# Fitting a nanobody to an acidic face of a DUF2750 protein

A surface that mixes carboxylates with greasy side chains poses a chemical problem: a binder must cover the nonpolar parts without leaving charged groups stripped of water and unpaired. A nanobody faced such a site on a DUF2750 domain-containing protein from Bacillales. Every structure here, and every gain or loss, was computed rather than measured.

Target sequence: MLQIRGEIQMNLEIDSQRRYQQFLSRTIQTNEVWGLVNKDGWCVCPSNDFLDTDVMLFWSDRAYANQCAIEEWSNYTPQEIPLTEFIDQWLTGMNEDGLMVGLNWNVQLIGLELEPLKVKADFELKL

Starting nanobody: DVQLVESGGGLVQPGGSLRLSCAASESNFSSYSMAWYRQGPGEQRELVAVIYSSGSTNYADSVKGRFTISRDNAKNMVYLLMSNLRPEDTAVYYCNRLYGGPWGQGTQVTVSS

A model of the two together, with the target as the first chain:
């Protein structure tokens, strides 16, 4: 049981890191970032790491975002943000507002919680 | 129920200036980053300027040096001062939170001789 838990946690971390790298590479190719939006705004979820902190979620592809529009998010629809706008203004704004960012989370909403300025720096190294 | 009311648009000659205003009804206005967007005929809405909750600002390249965003947190107001206007600045201008909610009616800016 202990060994099985360790293997599951390691596999989830590897997959989460792979999904983040995929987000970086695909959005650079397409110049597109996708989120989920409804009448009240863009989707957020509570942070697992910090109390009173929200994580804003984005995906590299419309289909990835749409797969997560289920259950409590079933009334959300995919919406595109140009990559340059995301990097220059949205990541800066999320940092100013004390938000974390989650990129290419899976349909179980498992993925990395990232600091917006770390993501901005990672893009600047690849561009 | 958040309401955003844009005003100050109009017809102006190239090279002219306009000041747009945005009244927000939200009680925690000072904690939000606010933005101006615009949408020209047949175009997608584009981000023009941002004023962050800290008071720092950022601008789209197309308006940098010509437009100035500001806010008055005591009055729940956001402003966009537009200078040296060009015909390509013609659009309906909207304010909202940066990652925002419902849109207002907007205010029309037309730059024409």

Numbering runs sequentially along each chain, without an antibody scheme, and residues are the binder's unless marked as the target's. Initially, framework and CDR2 residues lay along the target's helix from E85 to D97, while Y99 in CDR3 sat among the target's M56, W90, M94 and L99. Each mutant was made from the best design so far, the incumbent, and compared with it.

## Y52R/G100H

Predicted binding went down with Y52R/G100H. In CDR2, Y52 had lain against the target's T92, G93 and E96 and hydrogen-bonded to its Q89 backbone. G100 in CDR3 had grazed the target's G41 and W42. The mutant could not be placed reliably, leaving the cause open.

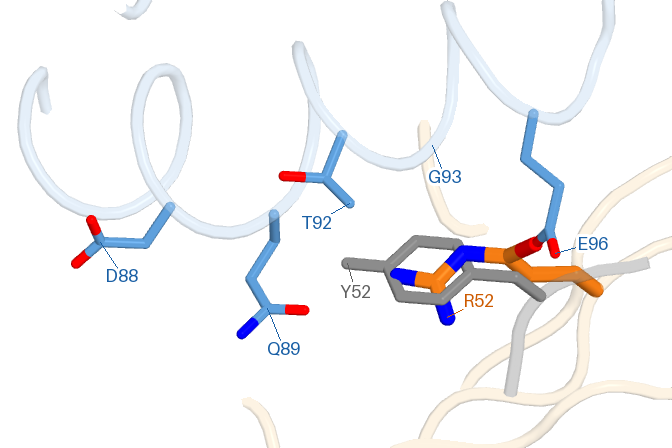
Y52R near target Q89, T92, G93 and E96, with the old side chain gray, the new one orange and target residues blue. Here and below, any dashes link polar atoms that lie close in one sampled model; the discussion ignores those that don't recur across predictions.

## S33D/Y99V

With S33D/Y99V, the binder likely ranked far below the incumbent. No dependable complex emerged. S33 in CDR1 had hydrogen-bonded to target D97, so aspartate there risked repulsion, while valine probably could not fill the space of the Y99 ring.

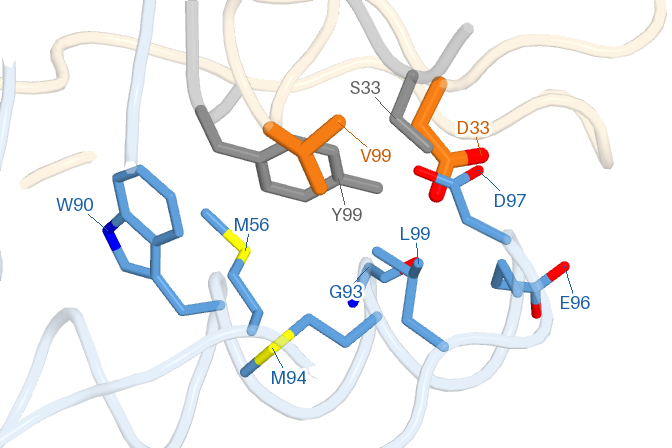
S33D and Y99V with target M56, W90, M94 and D97.

## L98M/P102S

L98M/P102S was predicted to be highly beneficial, and this mutant became the incumbent. In CDR3, M98 rested on target W90 as leucine had. Proline had only brushed target K39, whereas S102 hydrogen-bonded to its backbone. Y99 loosened against target G93 and D97 but gained a backbone hydrogen bond with target W42. Serine has the amide hydrogen that proline lacks, which may have helped, although neither replacement was tested alone.

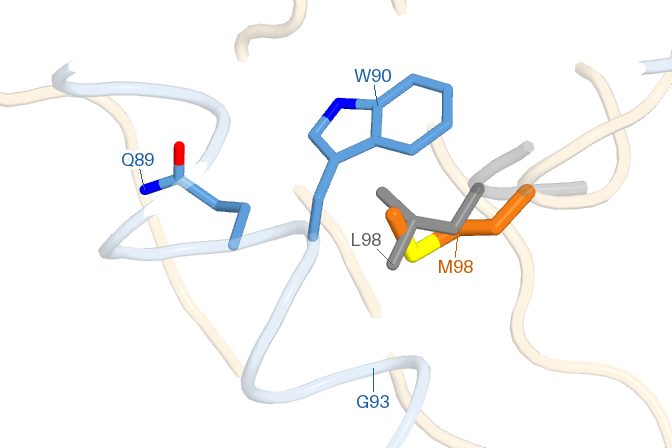
L98M beside target Q89, W90 and G93.

## V50T/S56D

Computed binding fell sharply with V50T/S56D. In CDR2, T50 turned valine's light touch on target Q89 into a hydrogen bond, but D56 put a negative charge near target E96. Repulsion plausibly outweighed the new bond.

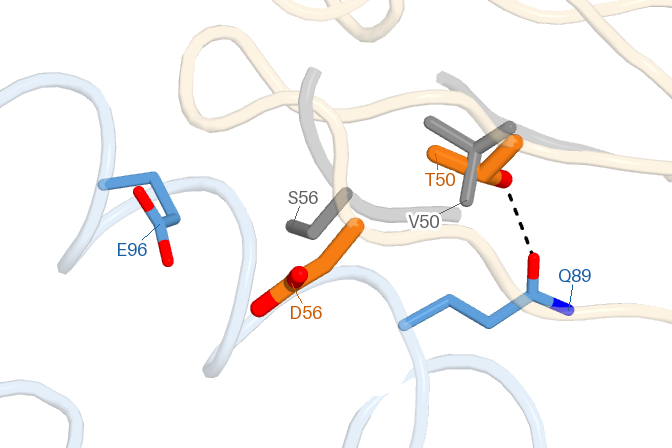
V50T and S56D with target Q89 and E96.

## S56P/G101F

S56P/G101F likely put the binder well behind the incumbent. P56 lost serine's faint contact with target E96. In CDR3, glycine had skimmed the target's V37–G41 stretch, and F101 now pressed on V37 and G41. Hydrogen bonds from Y52, R97 and Y99 to the target's backbone disappeared, suggesting that the added bulk displaced the binder.

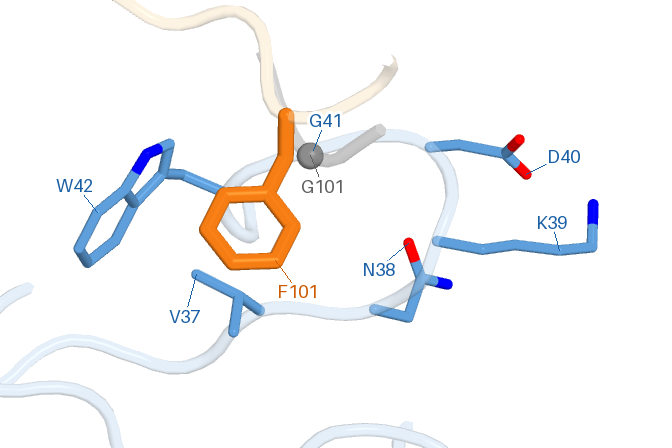
G101F against the target's V37–W42 stretch.

## V50Q/G100Y

V50Q/G100Y was predicted to be strongly detrimental. Both replacements enlarged residues that had only grazed the target, V50 at its Q89 and G100 at its G41 and W42. Crowding was possible, but the modelled complex was too uncertain to tell.

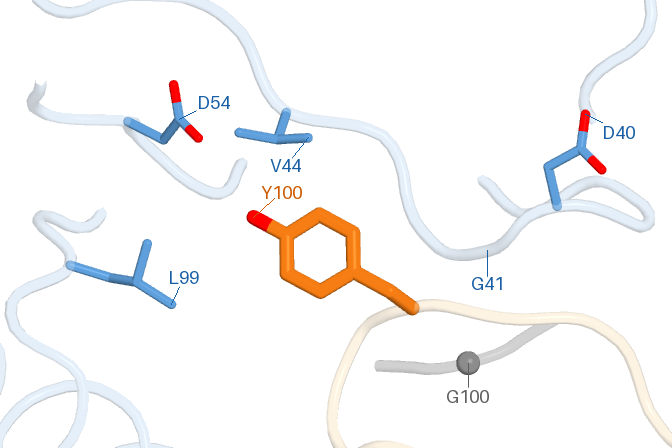
G100Y with target D40, G41, V44, D54 and L99.

## G100Q/G101L

Expected binding dropped steeply with G100Q/G101L, and no reliable arrangement was found. Both glycines had run alongside the target's loop around G41. Glycine permits close approach and unusual backbone angles, either of which CDR3 may have needed.

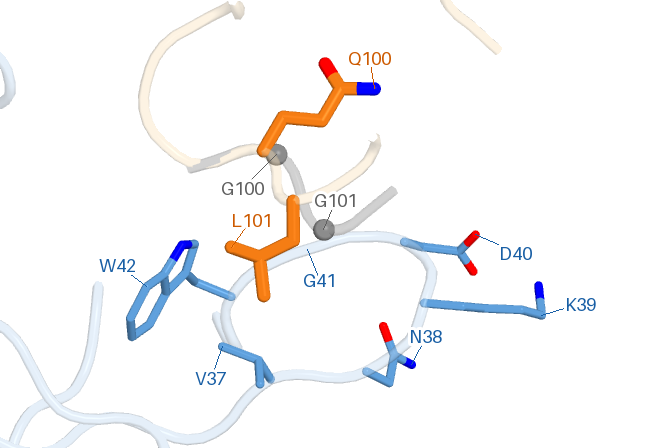
G100Q and G101L beside target V37 through W42.

## Y99E/S102D

With Y99E/S102D, the binder likely fell far short of the incumbent. E99 kept the backbone bond to target W42 but lost the packing on target W90 and M94, and brought a like charge near target D97. D102 gave up target K39 and approached target D40, another carboxylate. New backbone bonds elsewhere apparently could not compensate.

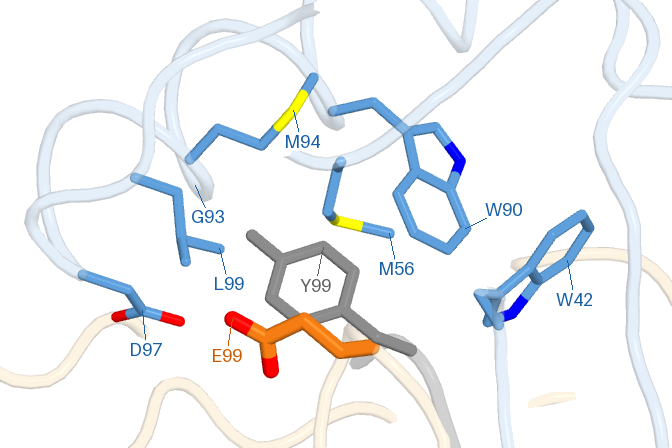
Y99E among target W42, M56, W90, M94 and D97.

## Y99R/G101T

The predicted effect of Y99R/G101T was very harmful, and the binder's position was unresolved. Arginine might have paired with target D97, but it probably suited the nonpolar surroundings of Y99 poorly. Threonine also removed a glycine beside the target's loop.

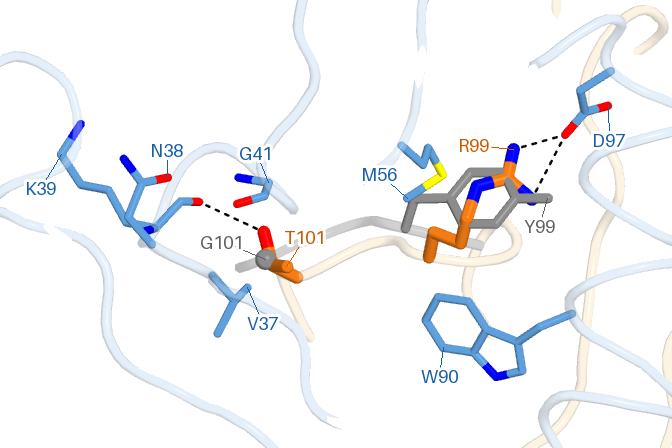
Y99R and G101T with target V37, G41, M56, W90 and D97.

## S54Y/Y99L

Modelled binding declined greatly with S54Y/Y99L. S54 in CDR2 had hydrogen-bonded to target E96, and Y99 had contributed both ring packing and hydrogen bonds. Without a trustworthy structure, the two replacements could not be disentangled.

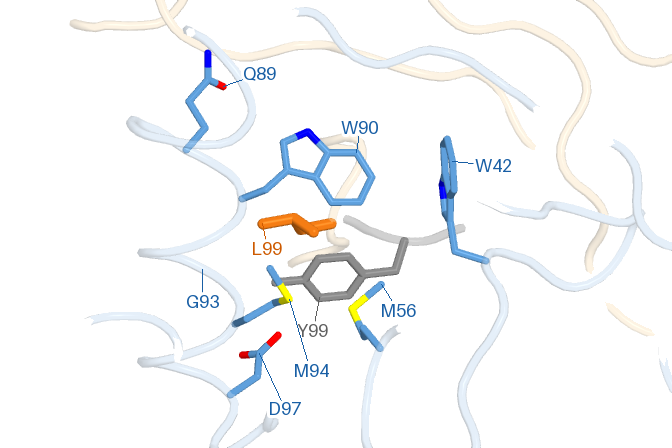
Y99L with target W42, M56, W90 and M94.

## Y99L/S102K

Y99L/S102K likely ranked far beneath the incumbent. Leucine reached the target's M56, D97 and L99 but missed its W42, W90 and M94. K102 shifted from target K39 to D40, and R97 lost its bond to that D40. Despite new hydrogen bonds to target E96 and D97, the result suggested that hydrophobicity alone was insufficient at position 99.

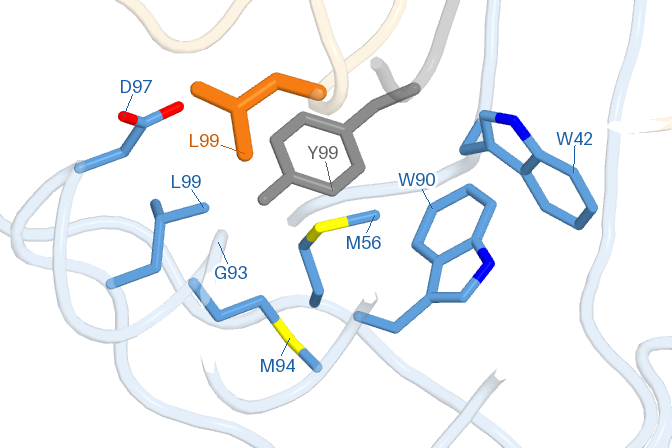
Y99L among target M56, W90, M94, D97 and L99.

## S53R/Y59P

S53R/Y59P was predicted to benefit binding and was carried forward. In CDR2, S53 had scarcely reached the target's E96 and D97, whereas arginine hydrogen-bonded to the E96 backbone and formed a salt bridge with D97. Position 59 only grazed target Q89 before and after. A long cation meeting the helix's acidic end was the likelier explanation, though proline's share was unknown.

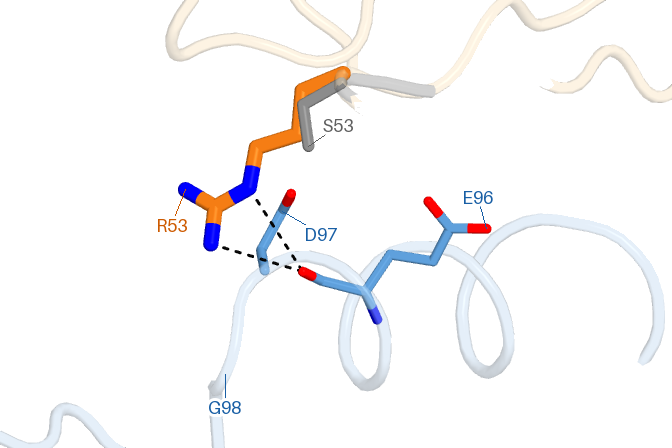
S53R beside target E96, D97 and G98.

## Y52F/R53S

Predicted binding decreased with Y52F/R53S. F52 still covered target G93 and E96, but lost the packing on target T92 and, lacking a hydroxyl, the bond to the target's Q89 backbone. S53 made no lasting contact, and S54 let go of target E96. Either replacement could have contributed.

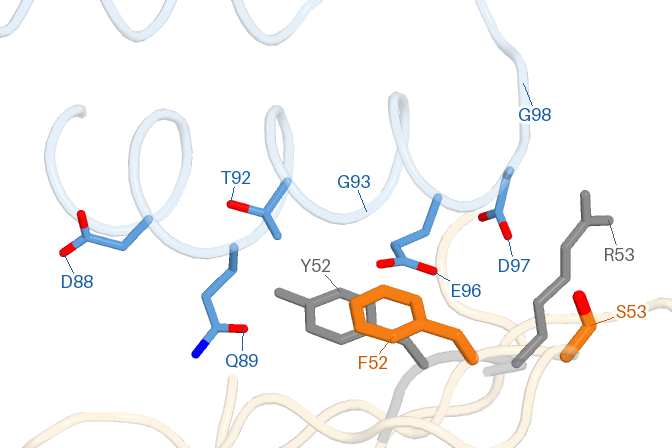
Y52F and R53S with target Q89, T92, G93, E96 and D97.

## Y52D/P59S

With Y52D/P59S, the binder likely trailed the incumbent badly and had no well-defined placement. P59 had hardly engaged the target, so suspicion fell on D52, which exchanged a ring for a negative charge near target E96.

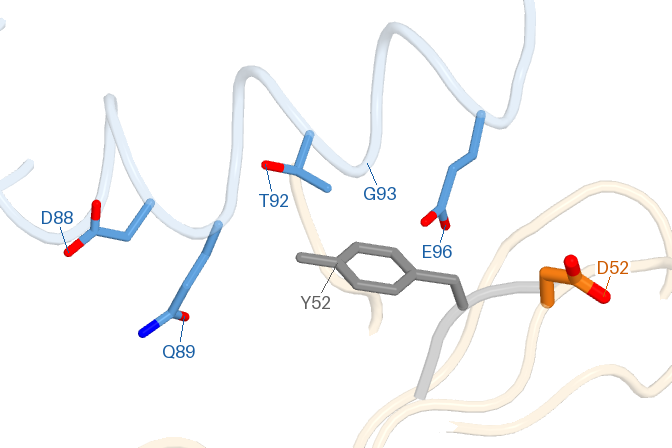
Y52D with target D88, Q89, T92, G93 and E96.

## Y99T/G101Y

Y99T/G101Y was computed to be severely detrimental. Of tyrosine's partners, T99 kept only target M56. Y101 leaned on target V37 and G41 and hydrogen-bonded to target Q79, but S102 detached from target K39. These peripheral gains seemed a poor trade for the ring at position 99.

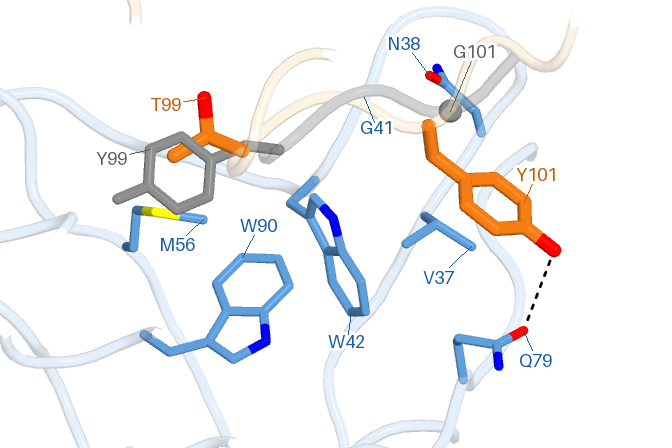
Y99T and G101Y with target V37, G41, M56, Q79 and W90.

## R53N/G100D

Expected binding went far down with R53N/G100D. N53 offered target D97 a hydrogen bond in place of the salt bridge. D100 made only glancing contacts with the target's K39–W42 stretch, while R97 and S102 each lost a hydrogen bond to that loop. Weaker charge pairing and a disturbed CDR3 may both have mattered.

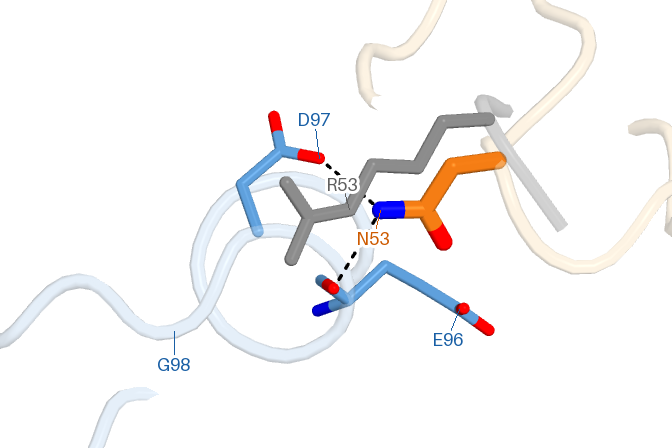
R53N beside target E96, D97 and G98.

## S56G/G101Y

S56G/G101Y likely left the binder far below the incumbent. G56 lost the hydrogen bond that serine had by then formed with target E96. Y101 again reached target V37, G41 and Q79, but R97, Y99 and S102 lost bonds to the backbone of target D40, W42 and K39, respectively. As with phenylalanine, a ring here appeared to pry the loops apart.

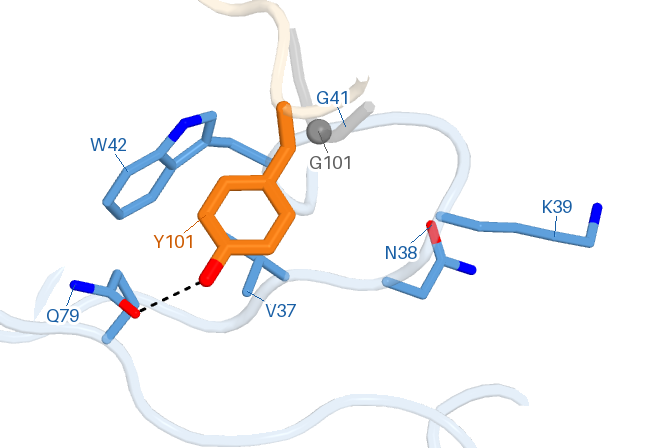
G101Y with target V37, K39, G41, W42 and Q79.

## M98L/Y99F

M98L/Y99F was predicted to improve binding and became the incumbent. The restored L98 touched target Q89 and W90 more lightly than methionine. F99 gave up tyrosine's hydrogen bonds to target G93, M94 and D97, but kept the nonpolar packing and the backbone bond to target W42, and also packed against target G93. New hydrogen bonds linked G100 to target W42 and framework L47 to target E85. The hydroxyl therefore seemed dispensable, though the gain belonged to the pair.

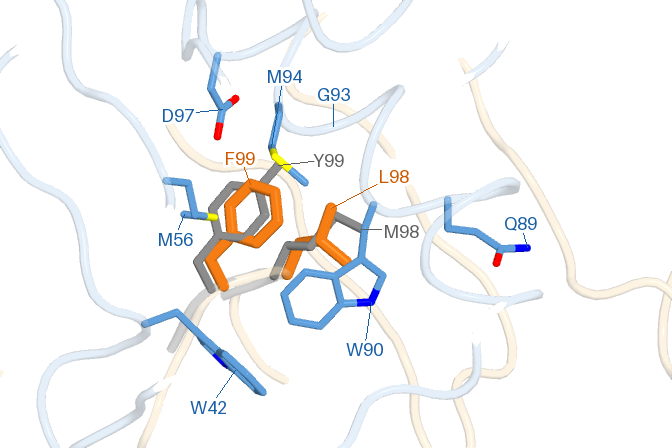
M98L and Y99F with target W42, M56, Q89, W90, G93 and M94.

## Y52S/G101E

Computed binding dropped heavily with Y52S/G101E, and no convincing complex was obtained. Serine was probably too short to cover the target's helix as Y52 had, while glutamate added bulk and negative charge near target D40.

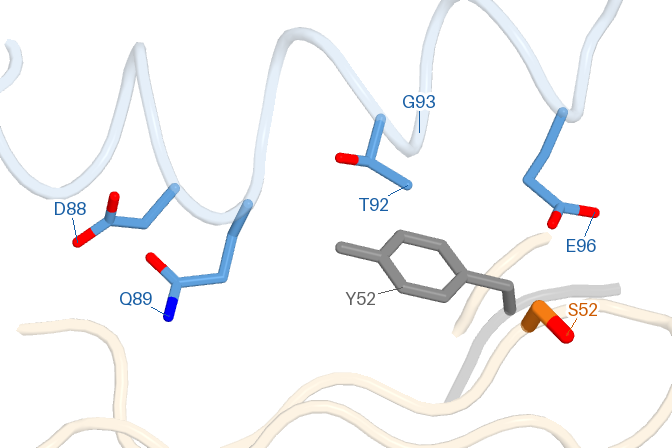
Y52S laid onto the earlier design's pose, with target Q89, T92, G93 and E96.

## What the predictions favored

The best design carried S53R/Y59P/Y99F/P102S. It was predicted to bind far better than the starting nanobody, with a confidently modelled interface.

Final nanobody: DVQLVESGGGLVQPGGSLRLSCAASESNFSSYSMAWYRQGPGEQRELVAVIYRSGSTNPADSVKGRFTISRDNAKNMVYLLMSNLRPEDTAVYYCNRLFGGSWGQGTQVTVSS

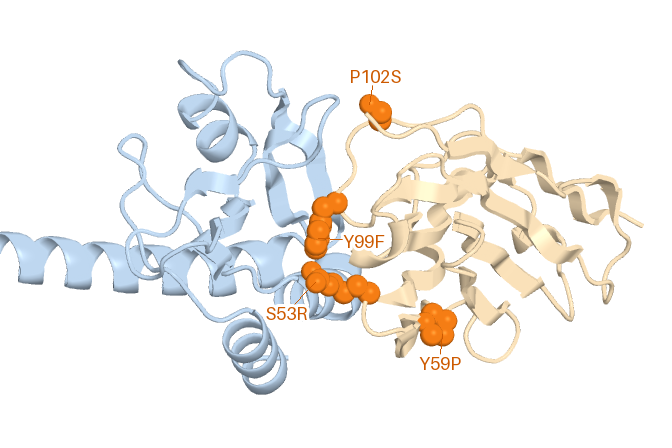
The final complex, with the target pale blue, the binder pale orange and side chains differing from the start as orange spheres.

Because replacements came in pairs, preferences at single positions remained inferences. The predictions favored an aromatic ring at position 99, against the target's M56, W90, G93, M94 and L99. Along the target's helix they favored tyrosine at 52, supported by L47, V50 and N58 around target Q89. At the helix's acidic end they favored serines at 54 and 56 and arginine at 53, although R53 finally packed on target E96 and D97 without its earlier salt bridge.

Beside the target's K39–W42 loop, the predictions favored backbone hydrogen bonding, with glycines at 100 and 101 and serine at 102. They disfavored nonaromatic residues at 99, loss of Y52, side chains on either glycine even when these added contacts, and new carboxylates near target D40, E96 or D97.